# Substitutions in a minibinder for a Microbispora cytoskeletal protein

The target was a polymer-forming cytoskeletal protein from Microbispora, possibly a single domain of it. The site centred on the strands near its N-terminus, with neighbouring loops and a helix near the C-terminus alongside.

Target sequence: MDGDLVVDGNITDVDDGAAALIVLGNLRARNIYLAGDAKLVVHGHVTAETFVGDMTDKLVMIHGDLRATVSIFWNEFCPDLVAGTLHGRTLAPAYLDLSTAPIGCLADPAPEAPLSRLLAPELLVTGAPGPDDLTEIGIRGDALRDRLLGGLPLTTTP

Starting binder, 64 residues: GKVTITKDGKIIYEQEFKSNHVQIHFIDAEIDGKIYNALKIDSADSAFLLYYDEKGNVQVKKLR

Predicted complex (target, then binder):
């Protein structure tokens, strides 16, 4: 697609058919959720409130920056390329070492706020751990998937 | 929600949707006997195909 794509809303791509979205300019949305065999190629910048990648077997290449309030890399997901800077708070399990990821620059972290000030309360672990790899950092994967599929915000405020 | 596509500062596609949730991806679509790699913009309330015709002009086809 030639030009910029702006969605005042949420983008979800859970298609098993390996469909692609190719943006030659910039991409902007509220929530971006990539699961299944999703392919995303952006020549410019990606700007979002939340950017969530779920599982491997995707092609995610961002030739500019990934600018998100919150990014969540889940179930072994990592972008295949962020040529520019990864901005914002990135939440990922300990096994993912962002310093070795194909990311041009990691922005300096802001002071770390508790997750309760960042994420909707139903996303937070309050009892027995779930089966997801995000439980080690206090996030319920089942709730996360439900909110993303329902098109609901992940953060505490709009 | 709303989907806007801009090229060179000019809006080439804009559509409001009741849903705040869209799925956007390219598909191969047959339109008037020819196959295009069309951008499908799909929501609960409506869906559209966006494609470049043989002259390179942007075309929009409503699916539902």
């Amino acid at each position: 697609m030639d030009g910029d794509l702006v969605v005042d809303g949420n983008i979800t791509d859970v298609d098993d058919g390996a469909a692609a979205l190719i943006v030659l300019g910039n991409l902007r949305a509220r929530n971006i959720y990539l699961a299944g065999d999703a392919k995303l190629v952006v020549h410019g910048h990606v700007t979002a409130e939340t950017f969530v990648g779920d599982m491997t077997d995707k092609l995610v290449m961002i030739h500019g920056d990934l600018r998100a309030t919150v990014s969540i890399f889940w179930n072994e997901f990592c972008p295949d390329l962020v040529a520019g800077t990864l901005h914002g708070r990135t939440l990922a399990p300990a096994y993912l070492d962002l310093s070795t990821a194909p990311i041009g620059c990691l922005a300096d972290p802001a002071p770390e706020a508790p997750l309760s000030r960042l994420l909707a309360p139903e996303l937070l672990v309050t009892g027995a751990p779930g089966p997801d790899d995000l439980t080690e950092i206090g996030i319920r994967g089942d709730a996360l998937r439900d909110r993303l599929l329902g098109g609901l915000p992940l953060t505490t405020t709009p | 929600g709303k989907v806007t596509i801009t090229k060179d500062g000019k809006i080439i596609y804009e559509q409001e949707f009741k849903s705040n949730h869209v799925q956007i991806h390219f598909i191969d679509a047959e339109i008037d006997g020819k196959i295009y790699n069309a951008l499908k913009i799909d929501s609960a309330d409506s869906a559209f195909l966006l494609y470049y015709d043989e002259k390179g002009n942007v075309q929009v086809k409503k699916l539902r």

Nothing was tested at the bench: all structures and changes in binding were computed.

At the start, the backbone of the binder's first strand paired with target D4, V6 and D8. Its third strand and the preceding loop paired with target N10, T12 and A20.

## T4→V

The first variant, T4→V, had lower predicted affinity than the start. Binder T4 had shared backbone hydrogen bonds with target V6, but with valine the model could not place the binder reliably. Valine keeps threonine's shape without its hydroxyl, so polarity may have mattered, though the contacts did not show why. Threonine stayed.

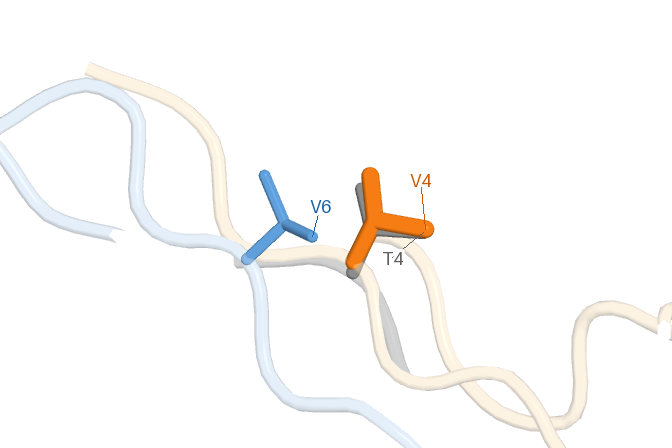
T4→V beside target V6, with the old side chain gray, the new one orange and target residues blue. The close-ups each come from a single predicted structure, whose polar contacts are dashed; a bond that most other predictions lack is treated as absent in the text.

## G1→M

With G1→M, the modelled interaction got much stronger. Glycine, at the tip of the binder's first strand, had only grazed target D8. Methionine lay against target V7 and G9, probably covering nonpolar surface that glycine could not reach. This became the best design so far.

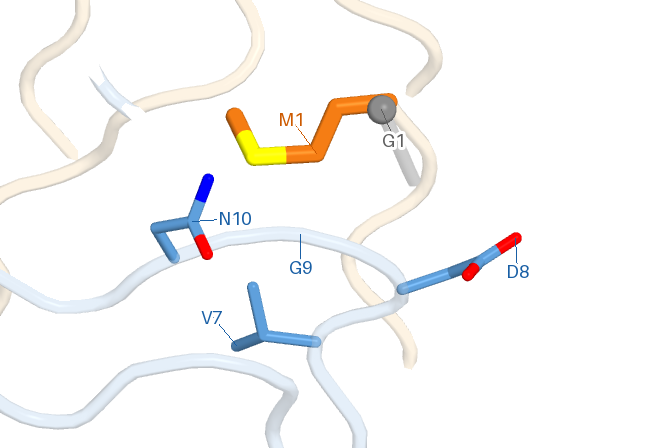
G1→M near target V7, D8, G9 and N10.

## V3→E

V3→E was expected to hurt badly. Binder V3 had rested against target V7, and glutamate left no dependable model of the complex. Putting a charge into a hydrophobic contact was the likely cost, and valine was retained.

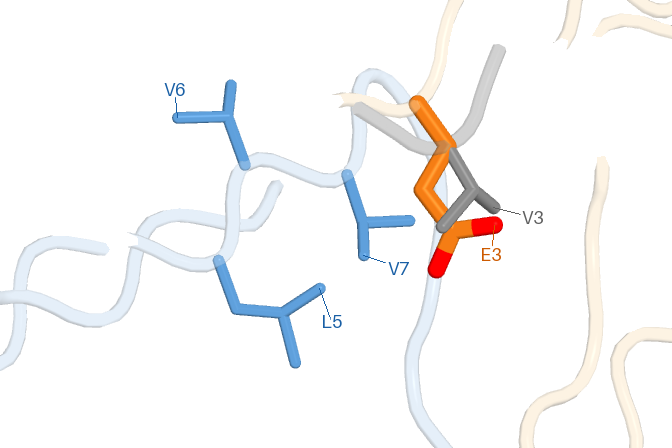
V3→E opposite target L5, V6 and V7.

## M1→Y and I24→W

Together, M1→Y and I24→W sent predicted affinity far lower. Binder M1 had covered target V7 and G9, while I24, on the third strand, had met target L5 and L21. Now the binder's placement was uncertain. Either large ring might have crowded the interface, and neither was kept.

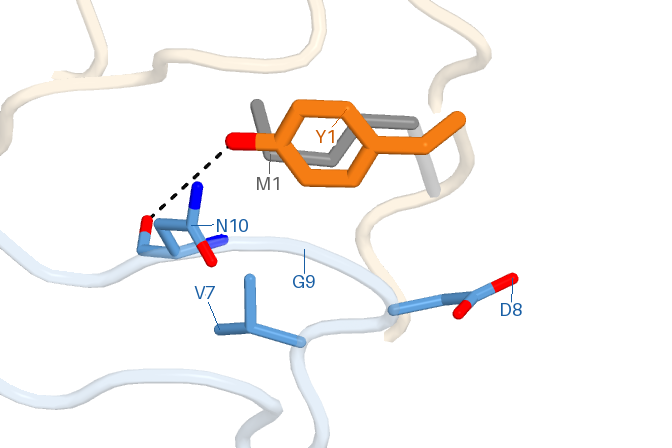
M1→Y near target V7, D8, G9 and N10.

## F26→D

Predicted affinity rose with F26→D. On the binder's third strand, phenylalanine had leaned against target M1 and I22. Aspartate hydrogen-bonded to their backbones instead, while preserving the backbone pairing with target A20.

Nearby, binder H25 gained a hydrogen bond to target D13 as binder Q23 lost one, and binder V22 lost contact with target I11. Exposed backbone groups apparently favored a polar partner over a ring. D26 joined M1 in the best design so far.

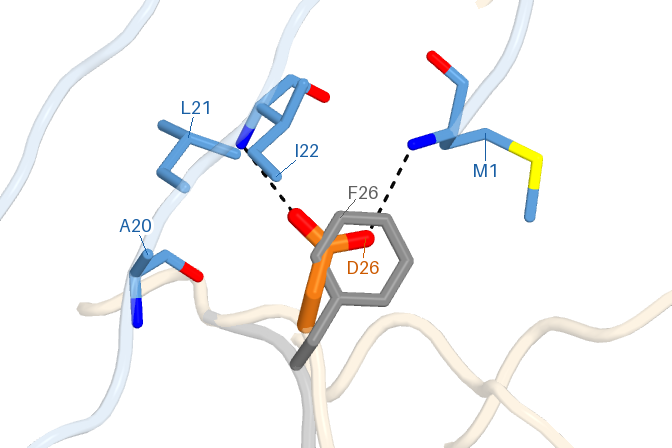
F26→D among target M1, A20, L21 and I22.

## T4→W and Y52→F

The modelled interaction got weaker with T4→W and Y52→F. Tryptophan maintained the backbone pairing with target V6 and added contact with target V6 and D8. On the binder's fifth strand, position 52 lost its faint touch with target M1 and D2. The contacts did not single out a cause, and both substitutions were dropped.

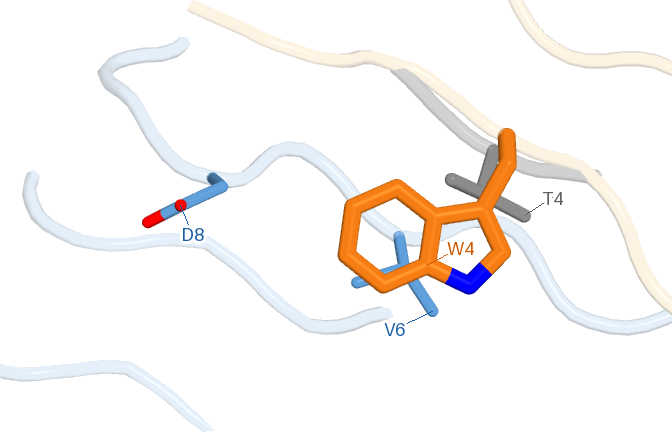
T4→W beside target V6 and D8.

## S46→A

S46→A left predicted affinity about the same. Neither residue at this position on the binder's fifth strand consistently reached the target, so the hydroxyl presumably contributed little. Serine remained.

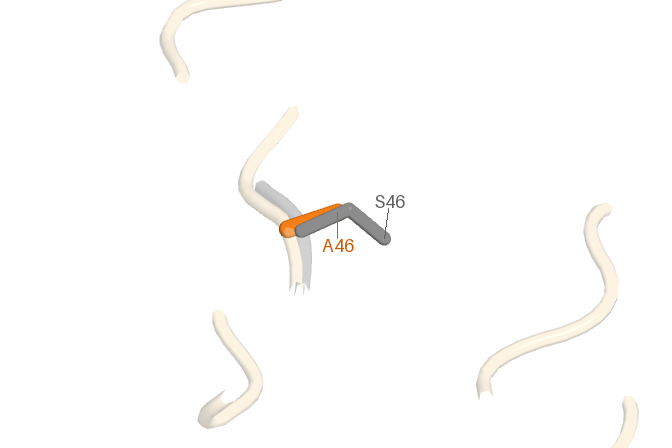
S46→A, with no target residue close enough to draw.

## M1→F

After M1→F, predicted affinity was much lower. Phenylalanine still touched target V7 and G9, and added D8. Binder H21 and Q23 also gained contacts, but binder N20 lost its backbone pairing with target N10 and its hydrogen bond to target G151. The rigid ring may have disturbed the neighbouring loop, and methionine stayed.

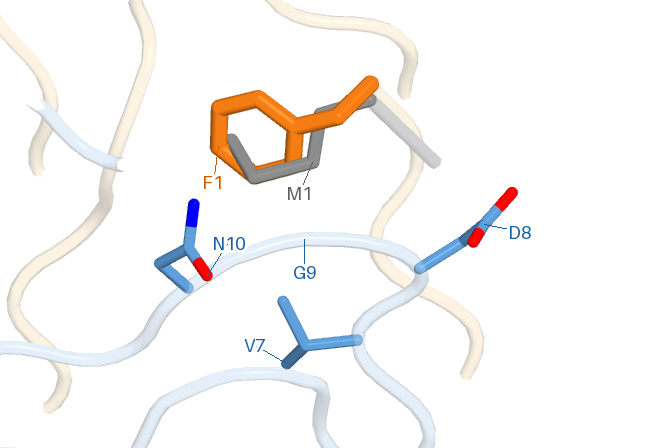
M1→F near target V7, D8, G9 and N10.

## T6→R and N20→S

Combining T6→R and N20→S made little difference to the modelled interaction. Arginine continued the first strand's backbone pairing with target D4. In the binder's loop, serine held on to target N10 but lost asparagine's contact with target G151. The backbone bonds may have mattered more than these side chains, although opposing effects could have cancelled. Neither was adopted.

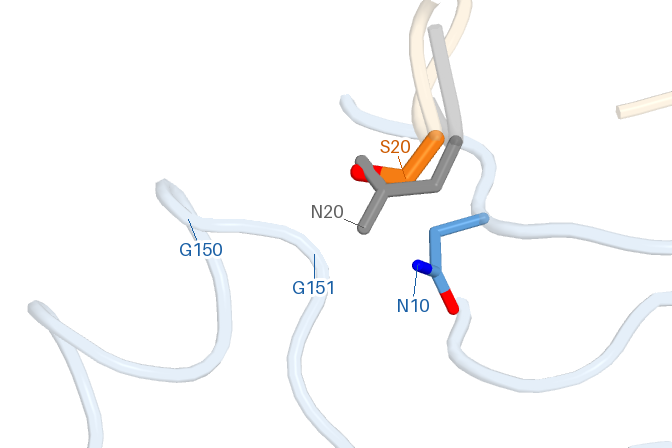
N20→S near target N10, G150 and G151.

## I5→D and I12→Q

I5→D with I12→Q was expected to hurt severely. Binder I5 had nestled against target M1 and L5, whereas aspartate only skimmed target M1, G3 and D4. Position 12, on the binder's second strand, lost its marginal contact with target D2, and binder V22 parted from target V7. Lost hydrophobic packing was a plausible explanation, and the pair was discarded.

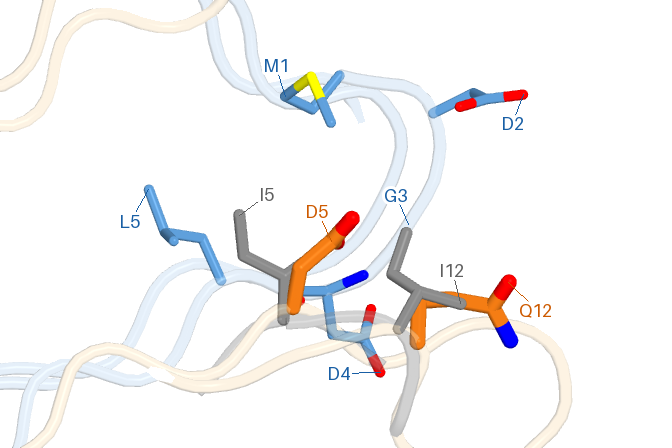
I5→D and I12→Q near target M1, D2, G3, D4 and L5.

## T6→F and Y51→D

Predicted affinity fell with T6→F and Y51→D. Phenylalanine kept the pairing with target D4 and reached target V6, while binder I5 lost contact with target L5. Position 51, on the fifth strand, made no lasting target contact either way, but aspartate could have unsettled the binder's own fold. The effects could not be separated, and neither substitution was kept.

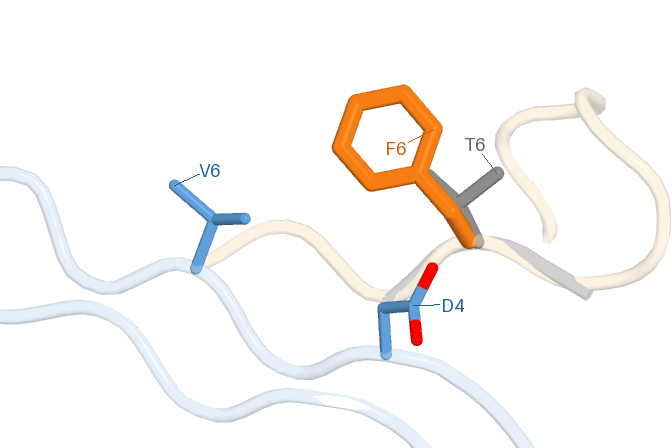
T6→F beside target D4 and V6.

## I5→D

On its own, I5→D made the modelled interaction far weaker. Where isoleucine had met target M1 and L5, aspartate gave no trustworthy bound arrangement. This substitution was therefore sufficient without I12→Q, probably because it put a negative charge against a nonpolar patch flanked by target D2 and D4. Isoleucine stayed.

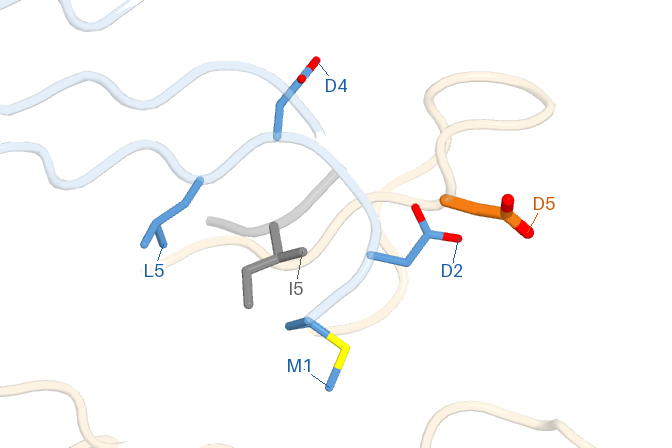
I5→D, laid onto the earlier design's pose, near target M1, D2, D4 and L5.

## H21→N and L39→I

The modelled interaction got stronger with H21→N and L39→I. At the start of the binder's third strand, histidine had rested against target N10. Asparagine hydrogen-bonded to it, touched target T12, and bonded to the backbone of target L148 and L149 in the helix. Position 39, on the fourth strand, contacted target M1 both before and after.

Binder I5 lost contact with target L5, and binder N20 lost its bond to target G151. An amide can both donate and accept hydrogen bonds, which plausibly suited this junction, but the credit belonged to the pair. Both entered the best design so far.

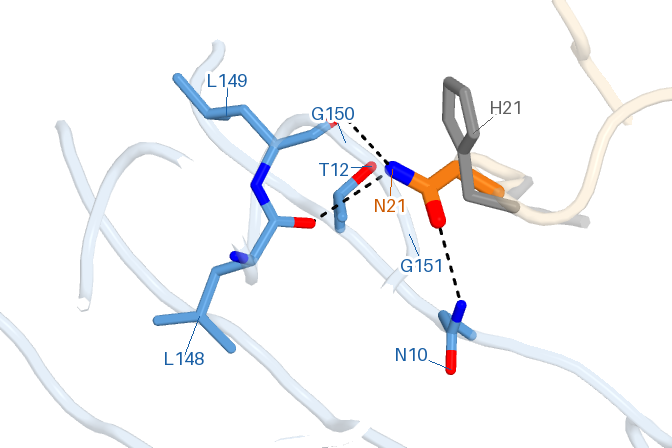
H21→N among target N10, T12 and L148 to G151.

## V60→T

Predicted affinity was essentially unchanged by V60→T. Neither side chain engaged the target from the binder's sixth strand. Binder I5 regained contact with target L5 without evident benefit, and valine was retained.

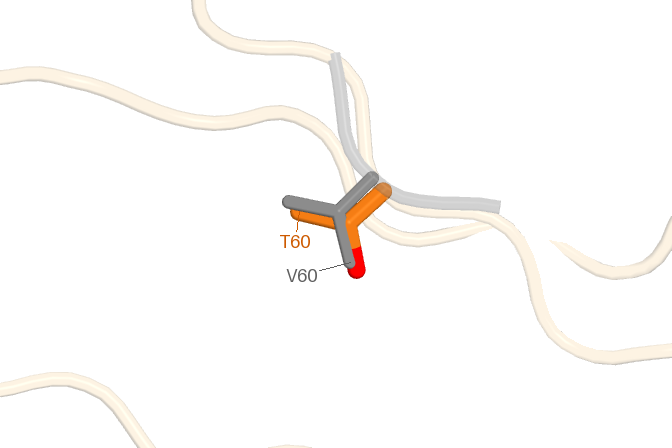
V60→T, with no target residue close enough to draw.

## M1→L

M1→L lowered predicted affinity sharply. Leucine touched the same target residues as methionine, V7 and G9, and binder Q23 even gained contacts with target D13 and V14, so the contacts did not explain the drop. Methionine's flexible, unbranched chain may have fitted where a branch or ring could not, and it was kept.

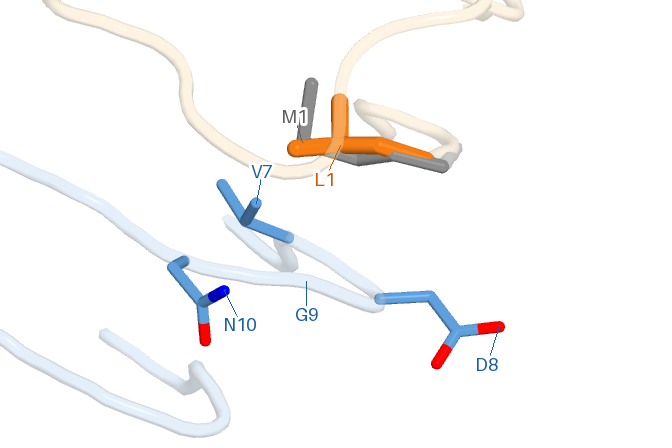
M1→L near target V7, D8, G9 and N10.

## I39→L and S43→A

With I39→L and S43→A, the modelled interaction held roughly steady. Position 39 still met target M1, and position 43, on the same strand, made no persistent target contact. Binder I5 traded target M1 for L5, while binder L50 picked up target M1.

Restoring leucine at little apparent cost suggested that N21 had driven the earlier gain, though the accompanying S43→A left some doubt. Neither substitution was carried forward.

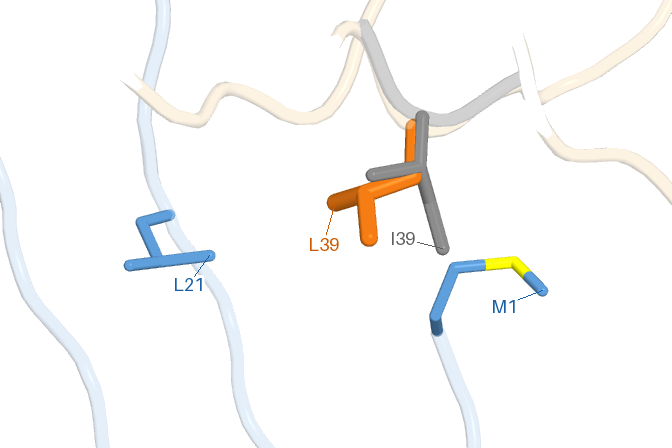
I39→L beside target M1 and L21.

## The resulting design

The best design overall carried G1→M, H21→N, F26→D and L39→I. Its predicted affinity was far higher than the starting binder's, and its interface was modelled with confidence.

Final sequence: MKVTITKDGKIIYEQEFKSNNVQIHDIDAEIDGKIYNAIKIDSADSAFLLYYDEKGNVQVKKLR

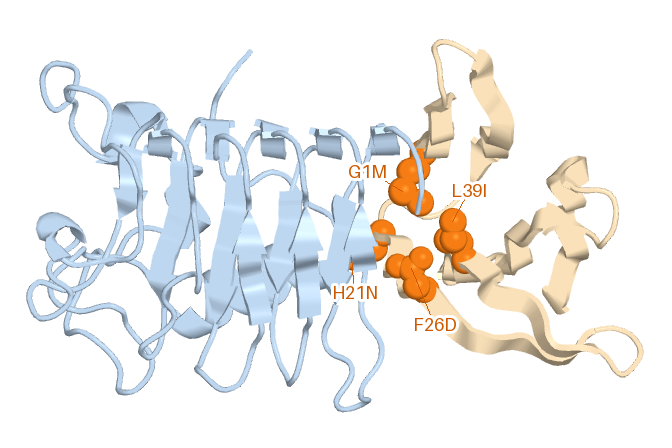
The final complex, with the target pale blue, the binder pale orange and side chains that differ from the start as orange spheres.

## What this target wants from a binder

The predictions favored backbone pairing along two binder strands: positions 2, 4 and 6 with target D8, V6 and D4, and positions 20, 22 and 26 with target N10, T12 and A20.

Hydrophobic side chains supported that pairing. The model preferred methionine at binder position 1 against target V7 and G9, valine at 3 against target V7, and isoleucine at 5 against target M1. Binder V22 and I24 covered target V7, L5 and L21, while either leucine or isoleucine seemed to serve at 39.

Short polar side chains were favored where the target offered backbone groups: aspartate at binder position 26 and probably asparagine at 21. Binder K7's salt bridge to target D2 and H25's hydrogen bond to target D13 were also present, though never varied.

The predictions argued most strongly against acidic residues at binder positions 3 and 5, and against leucine or phenylalanine at 1. Threonine was preferred to valine at 4. Aromatic replacements at 4, 6 and 24 appeared only in paired variants with lower predicted affinity, so they warranted caution rather than a firm rule.